Nanobody mutations against a Tenacibaculum S1 domain

The target is an S1 RNA-binding domain-containing protein from Tenacibaculum.

Target sequence: MTNKRTIANWEKLKLEIQIGDILYGEVFKVEPYGVYVDINKDFYGIVLAPYIGKRNISLDEFPKLGEKLKVMVIHFSEFNGEFTYVSLSMKKDDIH

Starting nanobody, numbered sequentially along the chain: EVQLVESGGGLVQAGGSLRLSCVASGINISGSLTAWYRQPPGNERDWVATIRGTEKFYADSVKGRFTVSRDNAKNTLYLQMNSLEPEDTATYYCWDEQKHIWGQGTLVTVSS

Co-folded model of the target and the binder:
């Protein structure tokens, strides 16, 4: 399998989507800090806990594996290629 | 090597206060999303507070009692915990988005 998480593809992604865009994706991994979302791009997104939209969120209240989400792009988190991701929100005020 | 080292935990009476610290090394946390989580005994790890730039976010259970802050010169994240309740008893962890790593945790025990 060709590695699609390259610097060139990250720069291409930033030309394709922008902060404020609404995307639809599917949860493929759940961690205590947030949920990973397949957004049908070469890079995944993460909805971190504060952006899930419920205060006092515990892990058992997070979206579940396979759940389809409506999300908004809020940030491009590019610290190095391994940990680079699209930061997403599912807060009601952001996704309207 | 990237490390997050929590400290400041201990035993405190209900109604009391503690200030937790998380010293980061190997990464600069001034420009990233950094957060506090806690794991009560026998439970899952829960979100407590987050700081990104000047934005601060809190779980409802701690809002008004806890304050997250950052000293960029010291590369250190703080959690000021006031009006502590027995339900706040947990191991507190800091987390940073750059490496998706956890610190070792610092235990806070709130007695009635």
């Amino acid at each position: 399998m060709t590695n699609k998480r390259t610097i060139a593809n990250w720069e291409k992604l930033k030309l394709e989507i922008q902060i404020g865009d609404i995307l639809y994706g599917e949860v493929f991994k759940v961690e205590p800090y947030g949920v990973y979302v397949d957004i049908n791009k070469d890079f995944y997104g993460i909805v971190l806990a504060p952006y899930i939209g419920k205060r006092n969120i515990s892990l058992d209240e997070f979206p579940k594996l396979g759940e389809k989400l409506k999300v908004m792009v809020i940030h491009f988190s590019e610290f190095n290629g391994e940990f680079t991701y699209v930061s997403l929100s599912m807060k009601k005020d952001d996704i309207h | 090597e990237v490390q997050l080292v929590e400290s400041g935990g201990g035993l405190v009476q209900a109604g009391g206060s503690l200030r937790l610290s998380c010293v980061a090394s190997g990464i600069n946390i001034s420009g990233s999303l950094t957060a506090w989580y806690r794991q009560p005994p026998g439970n899952e790890r829960d979100w407590v507070a987050t700081i990104r730039g000047t934005e601060k976010f809190y779980a409802d259970s701690v809002k008004g009692r806890f304050t997250v802050s950052r000293d960029n010169a010291k590369n250190t994240l703080y959690l000021q915990m006031n009006s502590l309740e027995p339900e706040d008893t947990a191991t507190y962890y800091c987390w940073d988005e750059q490496k998706h790593i956890w610190g070792q945790g610092t235990l806070v025990t709130v007695s009635s």

All structures and binding effects here are computed predictions, not experimental measurements.

The first trial makes W95L in the starting nanobody, the initial baseline, and the mutation is predicted to be highly detrimental to binding. W95, in the binder's CDR3 loop, packs against the target's Y33 and L48. With leucine, no reliable binding pose emerges. Leucine is also hydrophobic, but probably too small to replace the broad indole ring.

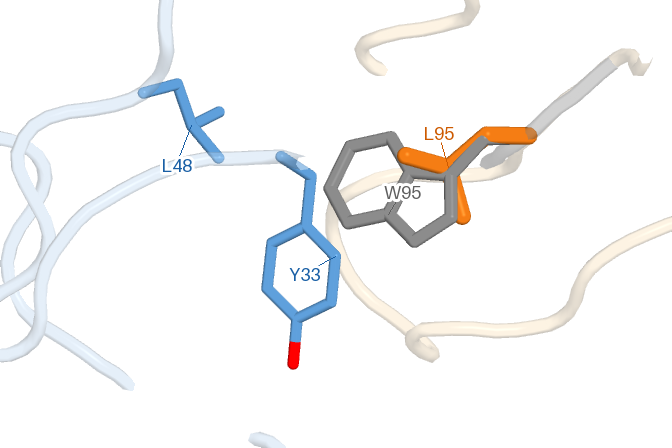
W95L overlaid on the baseline pose near target Y33 and L48, with the old side chain gray, the new one orange and target residues blue. Only one of the repeated predictions is pictured each time, with dashes for its possible hydrogen bonds; the text follows the consensus of the predictions, so the two can differ.

Under R52V, in CDR2, the modelled interface becomes far weaker. The binder's R52 hydrogen-bonds to target Y51 and lies against target H75, whereas the valine variant has no dependable pose. Short, branched and nonpolar, valine offers neither arginine's reach nor its hydrogen-bond donors.

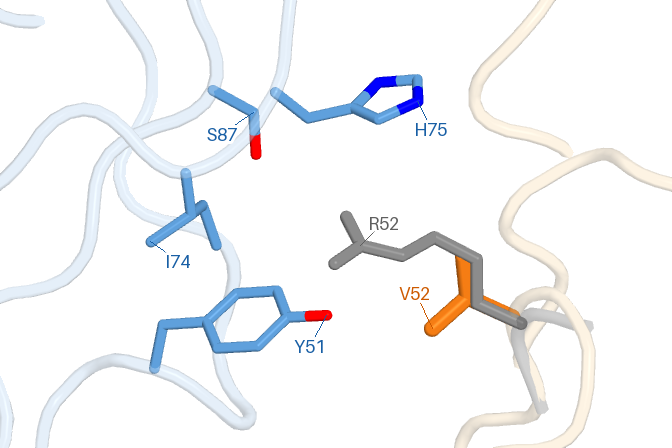
R52V overlaid on the baseline pose near target Y51, I74, H75 and S87.

It would seem that R52S leaves predicted affinity much lower. Again the complex cannot be placed with confidence. Serine can hydrogen-bond, but is probably too short to reach the target's H75, so polarity alone appears insufficient.

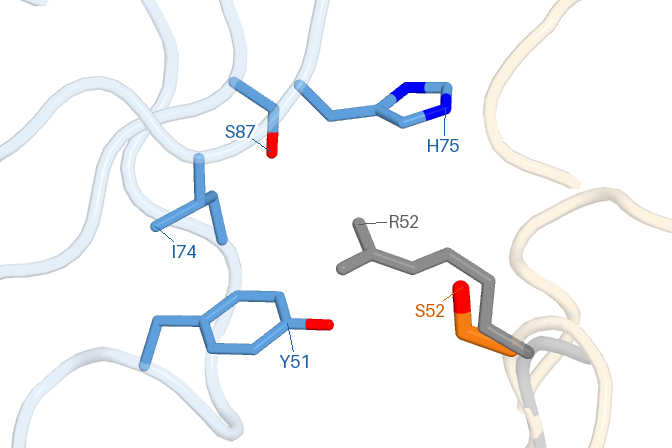
R52S overlaid on the baseline pose near target Y51, I74, H75 and S87.

For binding, R52M is computed to be strongly detrimental. Methionine keeps much of arginine's length and flexibility while lacking its charged tip. No convincing pose results, which suggests that reach alone is also insufficient.

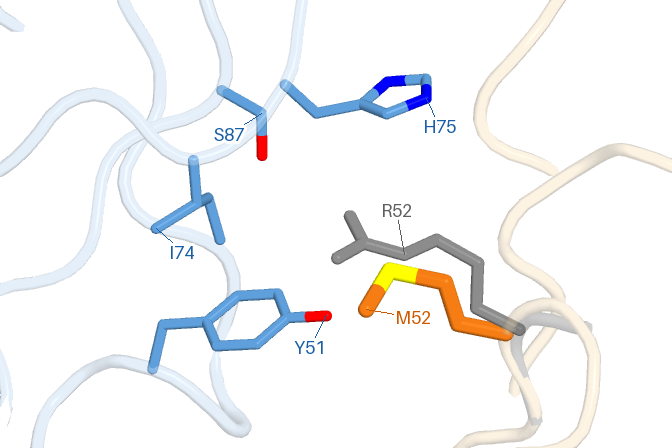
R52M overlaid on the baseline pose near target Y51, I74, H75 and S87.

Under R52L, the interface is expected to become much weaker, and the pose is again uncertain. Leucine supplies hydrophobic bulk, but the site beside target H75 seems to need polar character too. The baseline keeps R52.

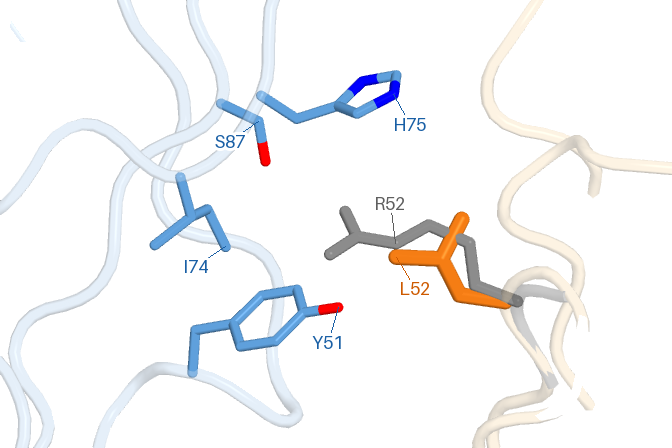
R52L overlaid on the baseline pose near target Y51, I74, H75 and S87.

It would seem that K99Y, in CDR3, leaves predicted affinity higher. Lysine packs against target F83; tyrosine keeps that contact and adds a hydrogen bond to target N80. Next door, the binder's H100 gains packing against target Y36. A tyrosine ring plausibly suits a phenylalanine neighbour better than a charged chain does. K99Y joins the baseline.

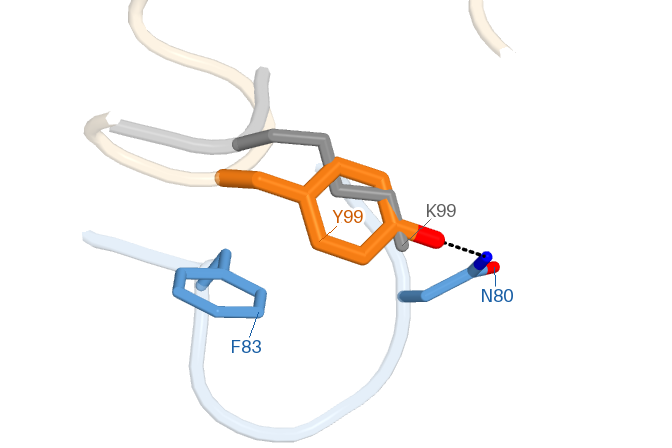
K99Y with target N80 and F83.

For binding, F57D in CDR2 is predicted to be roughly neutral. Phenylalanine rests on the target's P50 and Y51, while aspartate gives up both and only grazes target K91. The binder's T50 also loses target P50. However, binder R52 trades its hydrogen bond with target Y51 for one with H75, and binder E97 gains one with target S77. These changes may offset the lost packing. The baseline keeps F57.

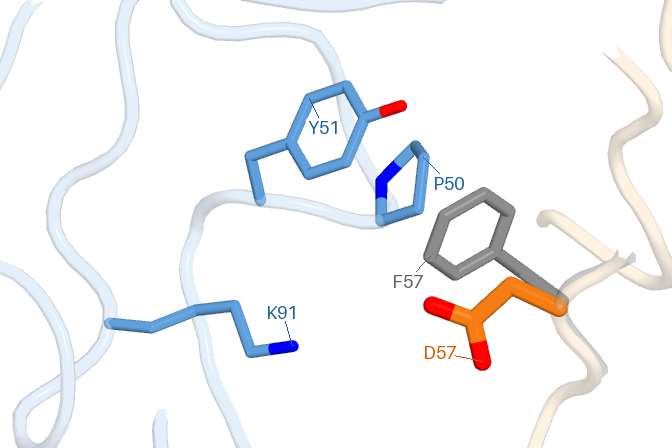
F57D with target P50, Y51 and K91.

Under F57L, the modelled interface becomes stronger. Leucine retains the packing on target P50 and Y51, the binder's Y37 now meets target A49, and binder E97 hydrogen-bonds to target S77. That bond also appears with aspartate, so it is unlikely to be the whole explanation. A smaller hydrophobic side chain may let the surfaces settle together while still covering the patch. F57L is carried forward.

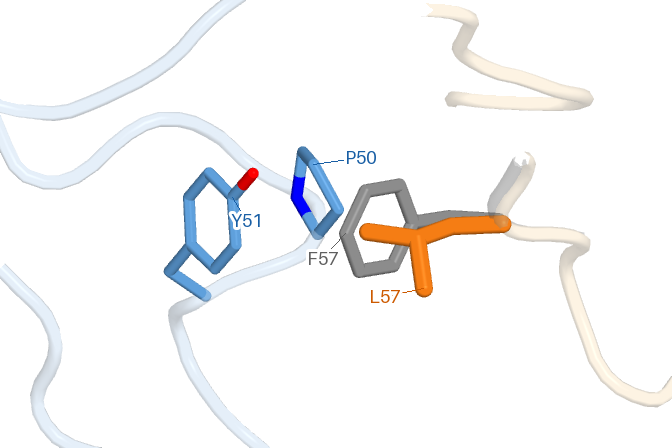
F57L with target P50 and Y51.

It would seem that E97R, in CDR3, leaves expected affinity far lower. The binder's E97 hydrogen-bonds to target S77 and Y85 and packs against F79 and Y85. The arginine variant finds no trustworthy pose. A longer, oppositely charged side chain probably cannot replace a carboxylate that accepts bonds from these hydroxyls.

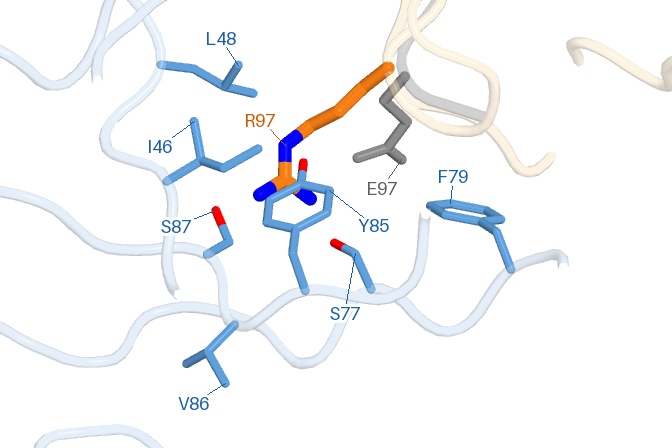
E97R overlaid on the baseline pose near target I46, L48, S77, F79, Y85, V86 and S87.

For binding, E97F is predicted to be severely detrimental, and it too yields no reliable pose. A ring might look suitable beside target F79 and Y85, but it cannot make glutamate's hydrogen bonds and may crowd the site. E97 stays.

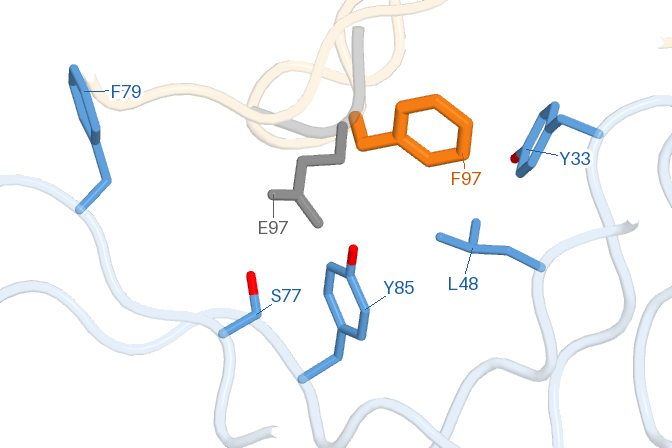
E97F with target Y33, L48, S77, F79 and Y85.

Under R52Y, the computed interface becomes far weaker. In this baseline arginine packs on target H75, which tyrosine hardly reaches. The losses spread: binder S32 leaves target F79, and binder Y37 loses both its hydrogen bond to the backbone of target Y33 and its contact with A49. The large, rigid ring may push the binder out of position, and the baseline is unchanged.

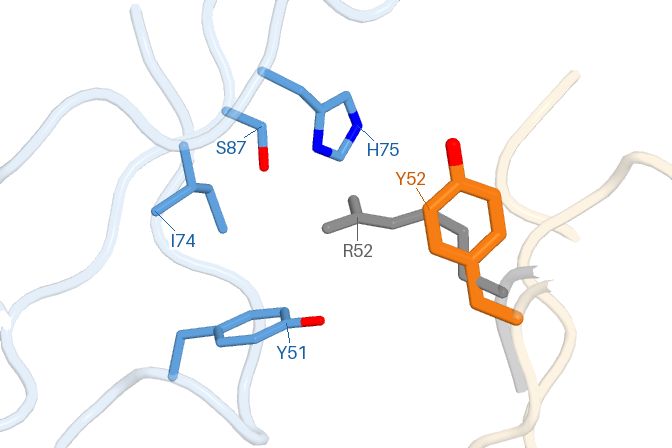
R52Y with target Y51, I74, H75 and S87.

It would seem that H100M, in CDR3, leaves predicted affinity higher. Histidine packs against target Y33, Y36 and F83 and hydrogen-bonds to Y36. Methionine gives up Y36, keeps Y33 and F83, and reaches I46 and Y85. Its flexible, nonpolar chain probably fits this largely aromatic cluster well enough to outweigh the lost bond. H100M enters the baseline.

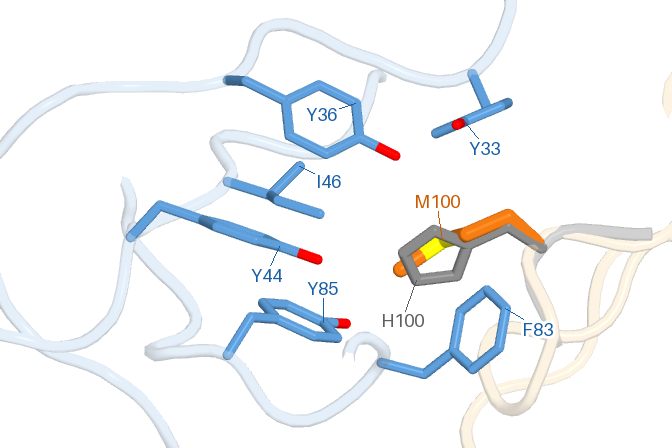
H100M with target Y33, Y36, Y44, I46, F83 and Y85.

For binding, Y99F is expected to be about neutral. In the present baseline, Y99 packs on target F83 without its earlier bond to N80, and phenylalanine packs on both residues. Elsewhere, binder D60 and S61 gain hydrogen bonds to target N56, while binder E55 loses one to target Y51. The tyrosine hydroxyl appears dispensable, but Y99 is retained.

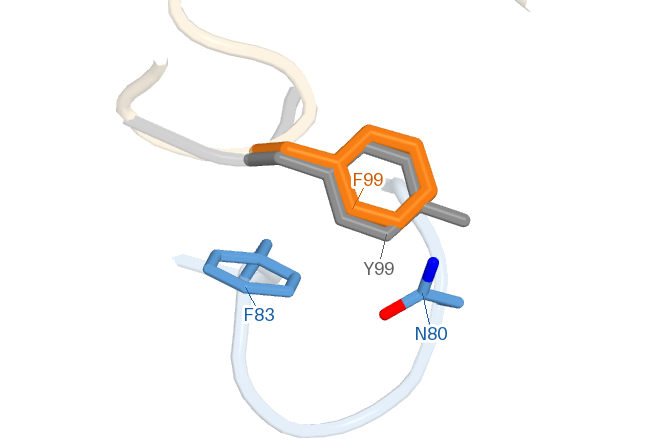
Y99F with target N80 and F83.

Under R52H, the modelled interface becomes neither clearly stronger nor weaker. Arginine now packs on target H75 and hydrogen-bonds to target S87; histidine keeps only the packing. Neither that bond nor arginine's full length seems essential. The two tolerated residues share a flat, polar, nitrogen-bearing group that may sit well against H75, although the contacts do not fully explain the preference. R52 remains.

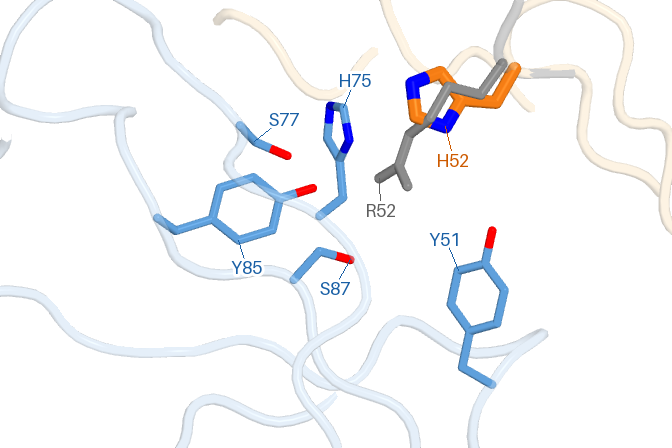
R52H with target Y51, H75, S77, Y85 and S87.

It would seem that Q98V, in CDR3, leaves predicted affinity about where it was. Both glutamine and valine rest against target F79, suggesting that this contact does not depend on the amide. The baseline keeps Q98.

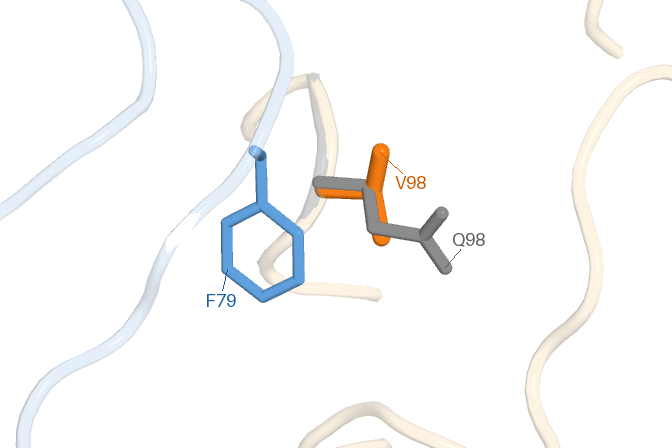
Q98V with target F79.

For binding, W95K is computed to be highly detrimental. Tryptophan still packs on target Y33 and L48, and lysine leaves no credible pose. It lacks the ring surface and would bring a charge to a hydrophobic patch. Together with W95L, this points to a need for a large aromatic side chain, and W95 stays.

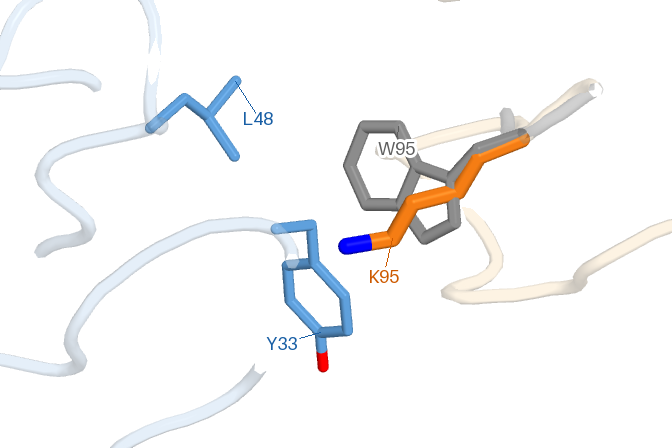
W95K overlaid on the baseline pose near target Y33 and L48.

Under Y99L, the predicted interface stays about as strong. Leucine packs against target F83 just as tyrosine does, and the baseline keeps Y99. The earlier gain over lysine therefore probably reflects uncharged, hydrophobic bulk more than aromaticity.

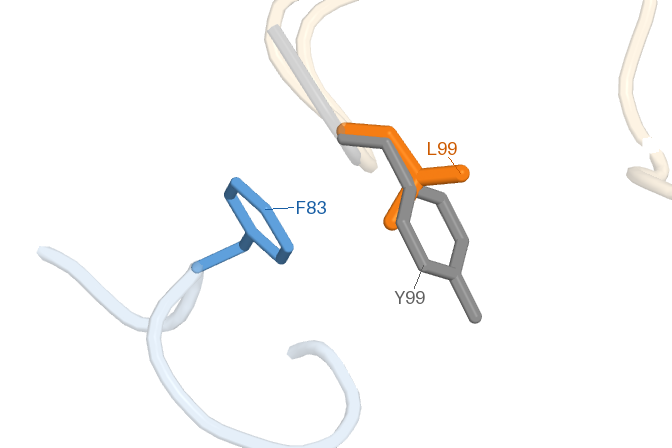
Y99L with target F83.

The best design overall carries F57L+K99Y+H100M. It is predicted to bind far better than the starting nanobody, and its interface is modelled with confidence.

Final sequence: EVQLVESGGGLVQAGGSLRLSCVASGINISGSLTAWYRQPPGNERDWVATIRGTEKLYADSVKGRFTVSRDNAKNTLYLQMNSLEPEDTATYYCWDEQYMIWGQGTLVTVSS

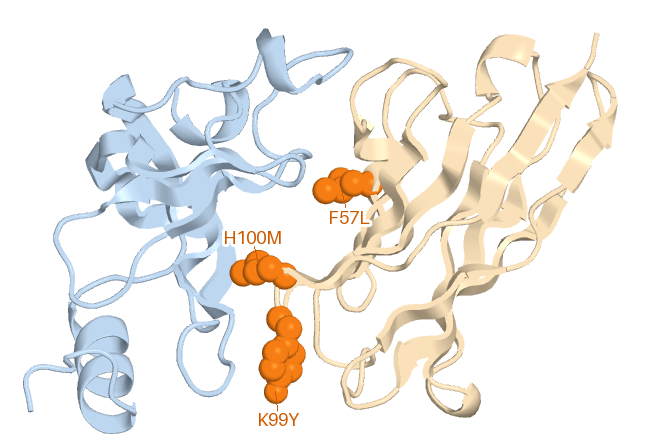
The final complex, with the target pale blue, the binder pale orange and side chains that differ from the start shown as orange spheres.

The predictions favor a binder that covers the target's hydrophobic surface while satisfying the polar groups beside it. Binder positions 95, 97 and 52 are the most sensitive of those tested. Keep tryptophan at 95 against target Y33 and L48, and glutamate at 97 for the hydroxyls of target S77 and Y85. Position 52 favors arginine or histidine against target H75.

The predicted gains come from hydrophobic fit around these anchors: leucine at binder 57 on target P50 and Y51, methionine at 100 among target Y33, I46, F83 and Y85, and tyrosine, phenylalanine or leucine at 99 on target F83. Position 98 accepts glutamine or valine against target F79. The binder's framework also makes contacts, with Y37 on target Y33, W47 on A49 and P50, and binder D60 in a salt bridge with target R55, though no trial tests their importance.

The predictions argue against smaller or charged replacements at 95, against reversing the charge or adding a bulky ring at 97, and against aliphatic residues, serine or tyrosine at 52.